Substitutions in a minibinder against a family 25 glycosyl hydrolase

The surface covered by the starting binder combined an aromatic patch on the target's strands, flanked by arginines, with a largely nonpolar stretch near its N-terminus. The target was a family 25 glycosyl hydrolase from Streptomyces laurentii, and the binder was a 78-residue, four-helix protein. All structures were predicted, and every binding outcome was computed from their interfaces rather than measured.

Target: MLKRAMRVGTTVVLATAATLTLGGPAEAGTGQEICYQAHVQDRGWLPWVCNGAWAGTRGEGKNLEALRVTTNYGEICLRAHRSRYGWDSTEQCAKPGKTVQIGTEGMNVPIEAIEYVERPGGSGGYVFSTAHLRDKGDVPHYRTSTYHTGWNYYARLGTTGEARPMEAVRFNWS

Starting binder: DEDEVLAQVIILFFAVVDGKSTEEIEKLAKKLLKLAVKQQKKPGLSPEMKDQVQVAIRKQMRKYPEIDAQALLKEARK

Modelled complex:
Amino acid sequence: MLKRAMRVGTTVVLATAATLTLGGPAEAGTGQEICYQAHVQDRGWLPWVCNGAWAGTRGEGKNLEALRVTTNYGEICLRAHRSRYGWDSTEQCAKPGKTVQIGTEGMNVPIEAIEYVERPGGSGGYVFSTAHLRDKGDVPHYRTSTYHTGWNYYARLGTTGEARPMEAVRFNWS
Amino acid sequence: DEDEVLAQVIILFFAVVDGKSTEEIEKLAKKLLKLAVKQQKKPGLSPEMKDQVQVAIRKQMRKYPEIDAQALLKEARK
């Protein structure tokens, strides 16, 4: 019998440590970018921002009501969970040349959560996200067990069943 | 359903994007390593997704060359 089973915990730790080390070979970036634009309560549409920048406001108590999304290479499908309406029944899929919108402007209906899934258009990629939530601060996404062949696992950002609006979001396609 | 290690990776990732102090990044990295040491194999990320996440965070951590990851790992194993 091989002793490999006794190394499982060590293997996970070593892989995580390699994540933090500087000694690895140079990594090429994916070159992928996500850009998005927030519609904010009492402010309307704010300027477009990309990769890592916040869309929306924080510390002002103003709801995120809608989000427009575009990408330069990959495809990302999104749907919103809105106050009183619940989850959108249909995903909106952004890709190069196709800007999409989740949520609504002009209805005073906040977005509470976003579900999304991405597929890279080239050398791979992963969309990190964080939301600034009313009375909860910055909360990272998590991934569910839902999967489609050729796509990453579905991510969820924000909360449901808590009557908690998002105020701002940020995404980074790495 | 939530992966605590993934959540901590995302927190660290955006702290680097925000240009947080070396001290704050070191605290977040130590927390991540402590979580990773305790974690058993569980469903959460596919192997491909784990690789993509690891590449992304390694790229960001190059911005903090003064952090001694081996020392942090040794501390996390205590």

In the starting model, binder I10, F13 and F14 in helix 1 gathered around target F128, and D18 formed a salt bridge with target R170. Helix 3 lay against target Y126, F128 and E27. Each mutant was built on and compared with the baseline, the best design up to that point.

Once R77->K was introduced, the binder was predicted to bind far more weakly. R77, in helix 4, had only grazed target V13, yet the mutant could not be placed reliably on the target. The contacts did not explain so large an effect from a substitution that kept the charge.

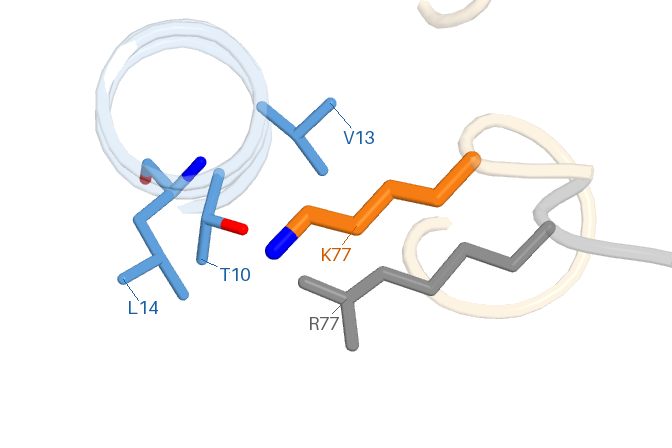
R77->K overlaid on the earlier pose near target T10, V13 and L14, with the old side chain gray, the new one orange and target residues blue. Throughout, dashed lines are the polar contacts of just the one model drawn; the text goes by what most predictions agree on, which may be fewer bonds.

Relative to the baseline, I10->V/A56->N made the predicted interaction much weaker. V10 kept the isoleucine's contacts with target F128, P140 and H141, but N56 in helix 3 lost the alanine's packing against F128, and the pose shifted. A polar amide may have suited that aromatic surface poorly, although the substitutions were not tested separately.

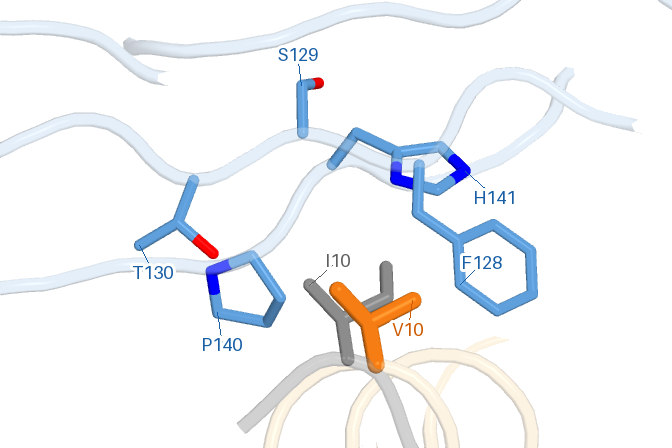
I10->V beside target F128, P140 and H141.

E2->F/M61->Y was expected to weaken binding. In helix 1, F2 reached target R143, which the glutamate had not, while Y61 in helix 3 lost the methionine's faint contact with target L20 and L22. The binder shifted and its D3 paired with R143, but the new contacts brought no net benefit.

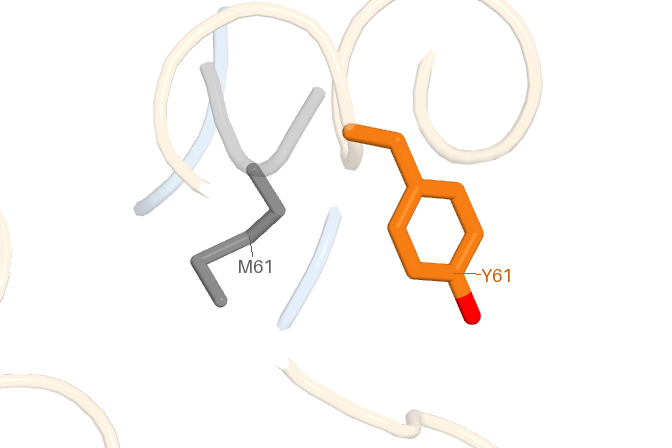
M61->Y, with the old binder overlaid on the new pose and no target residue close enough to draw.

The computed consequence of K41->R/A69->Y for complex formation was a loss. R41 in helix 2 gained a contact with target V12, and Y69 in helix 4 extended the alanine's packing from target L20 to T21. These added contacts did not account for the decline.

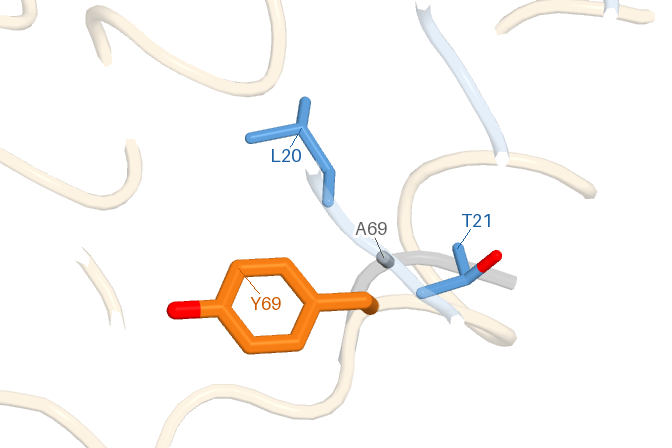
A69->Y beside target L20 and T21.

Between the baseline and E48->I, the better predicted binder was the mutant. The glutamate in helix 3 had made no consistent target contact, whereas isoleucine packed against target W151. A branched hydrocarbon probably suited the tryptophan ring better than a carboxylate, which is costly to bury. Although binder I10 lost contact with target F128, and binder R62 with target A26, this mutant became the baseline.

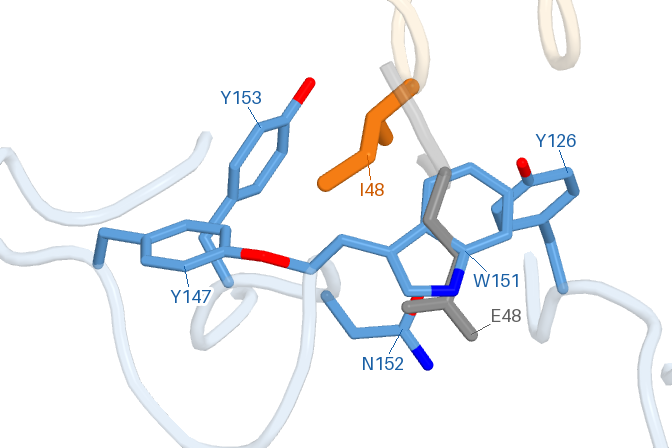
E48->I near target Y126, W151, N152 and Y153, with the old binder overlaid on the new pose.

With M49->L/A69->Y added, the binder became tighter in the prediction. L49 in helix 3 gave up the methionine's contact with target Y153, and Y69 just brushed target L22, where the alanine now had no contact. The pose shifted: binder S46 hydrogen-bonded to Y153, L6 met target H141, and L33 met target L22. The gain may have come from this reseating, but neither substitution could be credited alone. Both were carried forward.

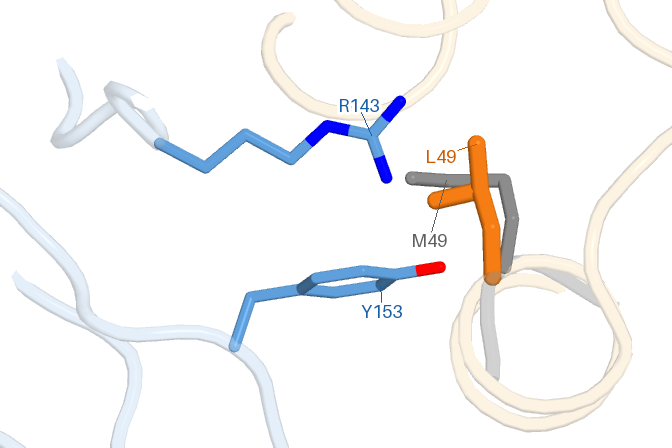
M49->L near target R143 and Y153.

Against this new baseline, F13->I/Q54->D left the predicted interaction about as strong. I13 still packed against target F128 and N172, losing S174, so a ring appeared dispensable there. In helix 3, D54 lost the glutamine's hydrogen bond to the target T21 backbone and only skimmed T21 to G23. The mutant was not retained.

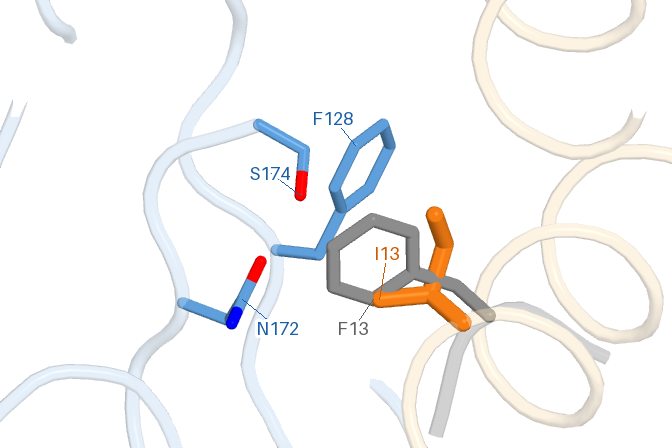
F13->I beside target F128, N172 and S174.

Q52->M was expected to leave binding essentially unchanged and was not kept. Methionine preserved this helix 3 position's packing against target Y126 and F128, exchanging a hydrogen bond to target N152 for contact with Y153 as the pose shifted. The extra nonpolar contact may have offset the lost bond.

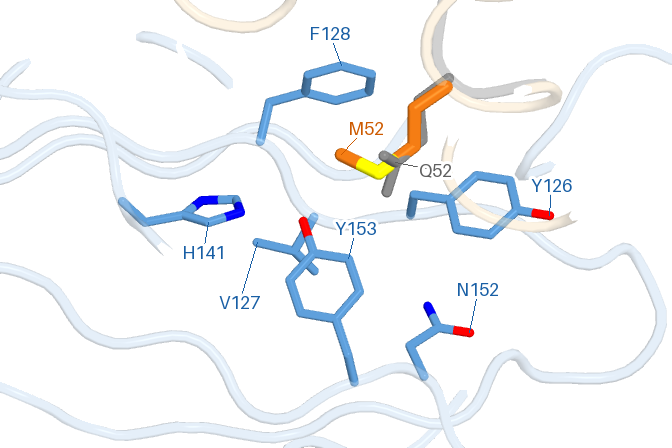
Q52->M among target Y126, F128, N152 and Y153.

R58->K made little computed difference to complex formation. The arginine, in helix 3, had lain along target G23 and A26 and hydrogen-bonded to the G24 and A26 backbone. Lysine instead formed a salt bridge with target E27, an apparently even trade, and the baseline stood.

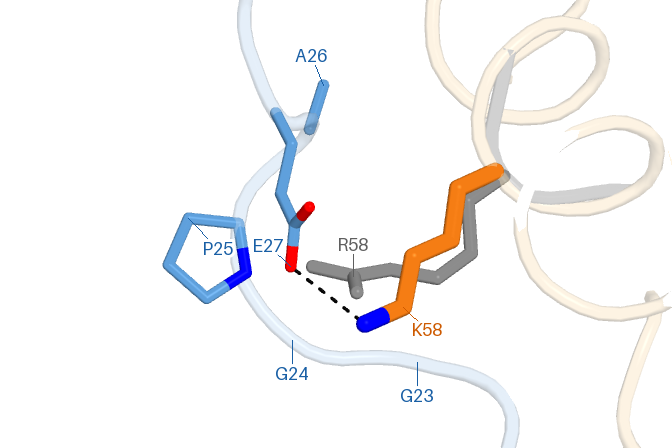
R58->K beside target G23 to E27.

Of the baseline and Q54->L, the baseline was by far the better predicted binder. Leucine lost both the hydrogen bond to target T21 and the packing against L22, and the binder adopted a different pose. Because aspartate had been tolerated without that bond, polarity at this position may have mattered more than the bond itself.

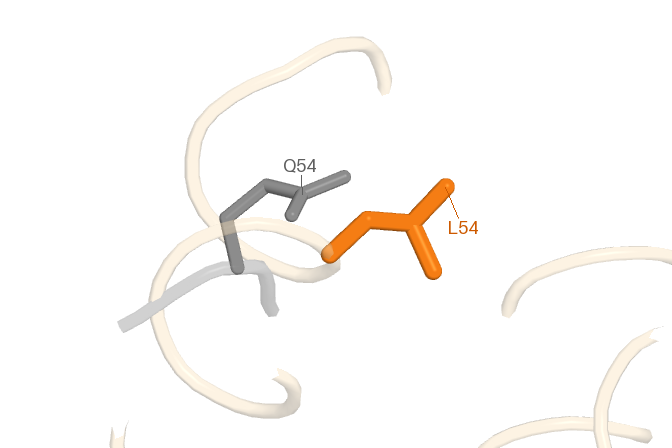
Q54->L, with the old binder overlaid on the new pose and no target residue close enough to draw.

After R58->L, the modelled binder was neither clearly tighter nor weaker. Leucine made only glancing contact with target G23, G24 and A26, without the arginine's hydrogen bonds. Position 58 therefore seemed to need neither those bonds nor a positive charge. Arginine stayed in the baseline.

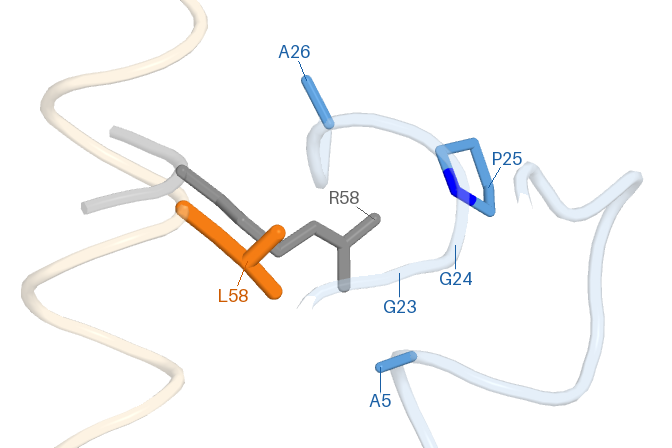
R58->L beside target G23, G24 and A26.

Compared with the baseline, R77->F made the predicted interaction neither stronger nor weaker, and it was set aside. R77 by now hydrogen-bonded to the target L20 backbone, whereas phenylalanine found no lasting contact and the pose shifted. This tolerance left the earlier lysine result, obtained on the starting design, unexplained.

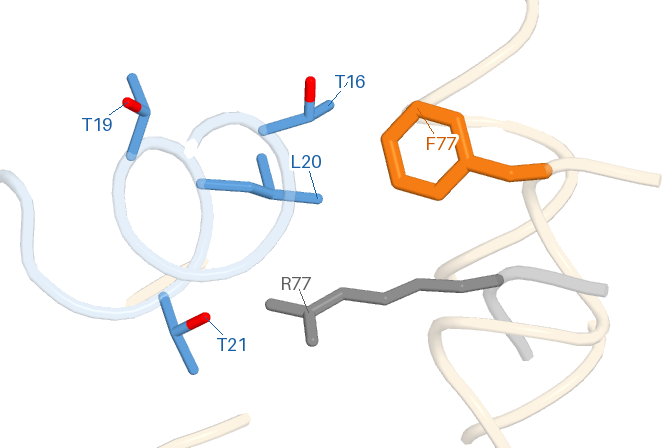
R77->F near target T19, L20 and T21.

L73->Y was expected to weaken binding greatly. The leucine in helix 4 had packed against target T21 and L22, and with tyrosine no reliable pose emerged. The larger, rigid ring may not have fitted against this loop.

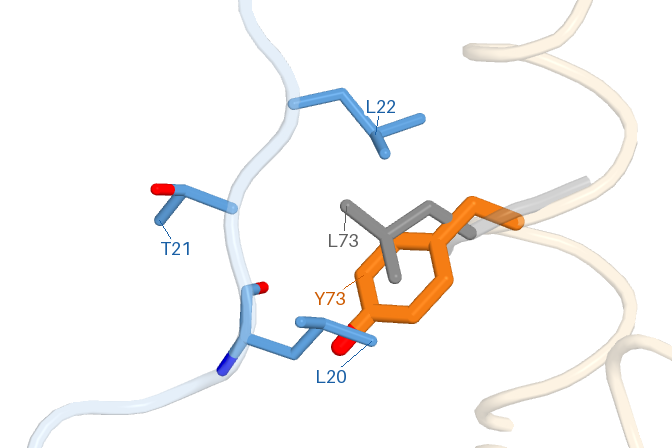
L73->Y overlaid on the earlier pose beside target L20, T21 and L22.

For V53->K/Q54->M, the computed effect on complex formation was a large loss. In a different pose, K53 in helix 3 lay against target Y126 and F128, while the baseline's valine had no stable contact. M54 met target T19 instead of T21 and L22. The result again fitted a preference for polarity at 54, although the lysine could also have been responsible.

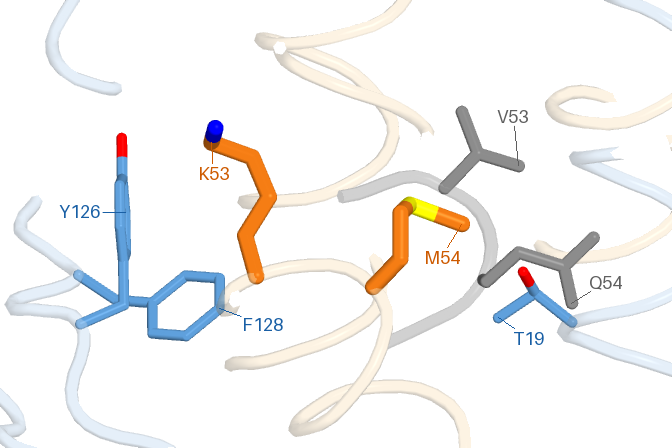
V53->K/Q54->M near target T19, Y126 and F128, with the old binder overlaid on the new pose.

Neither the baseline nor M61->V was clearly the better predicted binder. The shorter valine touched target A26 in place of G24 and P25, and binder R58 lost its hydrogen bonds to that loop. These contacts appeared exchangeable, and methionine was kept.

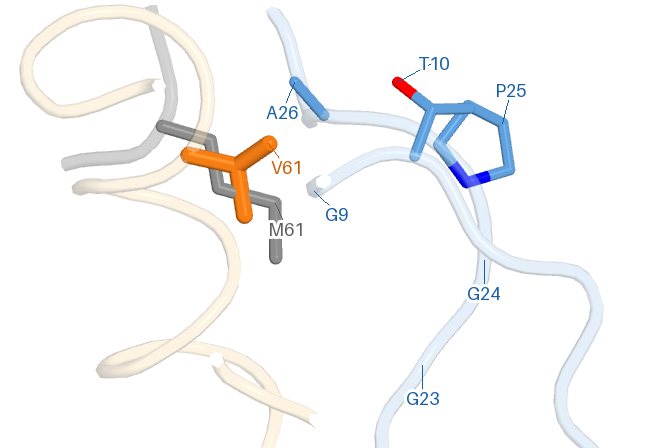
M61->V beside target G24, P25 and A26.

Once D51->S was made, predicted binding became far weaker. The aspartate in helix 3 had packed against and hydrogen-bonded to target Y126, and the mutant gave no dependable pose. Serine, shorter and uncharged, probably could not replace a carboxylate as the tyrosine's partner.

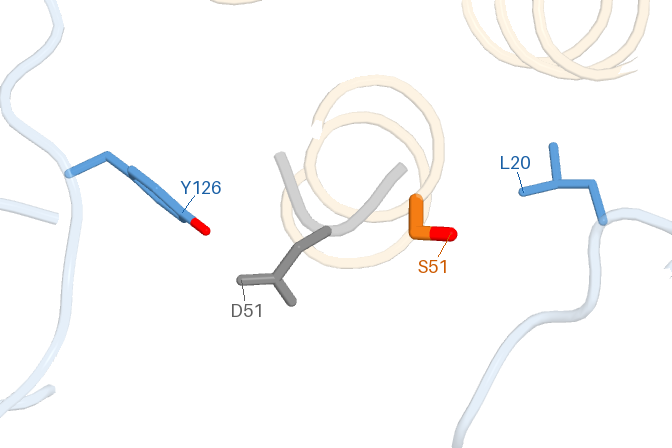
D51->S overlaid on the earlier pose near target L20 and Y126.

The best design overall carried E48->I/M49->L/A69->Y. It had a confidently modelled interface and was predicted to bind far better than the starting design.

Final binder: DEDEVLAQVIILFFAVVDGKSTEEIEKLAKKLLKLAVKQQKKPGLSPILKDQVQVAIRKQMRKYPEIDYQALLKEARK

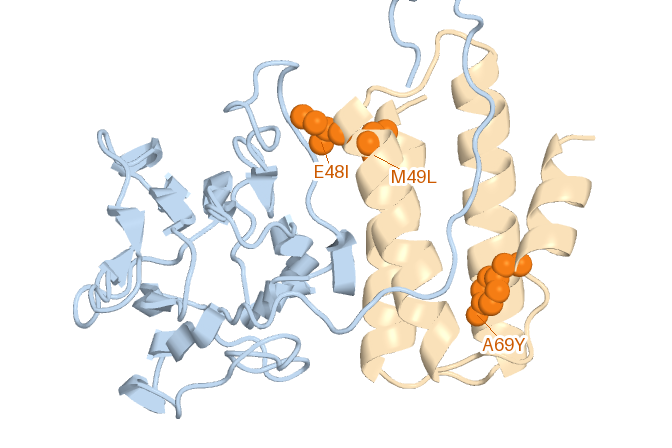
The final complex, with the target pale blue, the binder pale orange and side chains that differ from the start as orange spheres.

The predictions favored a binder that covered the target's aromatic residues with nonpolar side chains and placed polar partners beside them. I48, the only substitution to help on its own, finally packed against target H148, W151, N152 and Y153. Binder V9, I10, F13, F14 and V55 surrounded target F128, while E2 and D3 paired with target R143 and D18 with target R170, though most of these positions were never tested individually. The clearest preferences were for aspartate at 51 against target Y126, and for a polar residue at 54 and leucine at 73 against target T21 and L22. Positions 13, 52 and 58 tolerated the replacements tried, and 61 tolerated valine, all without gain. The predictions argued against serine at 51, nonpolar residues at 54, tyrosine at 73 and, at least in the starting design, lysine at 77.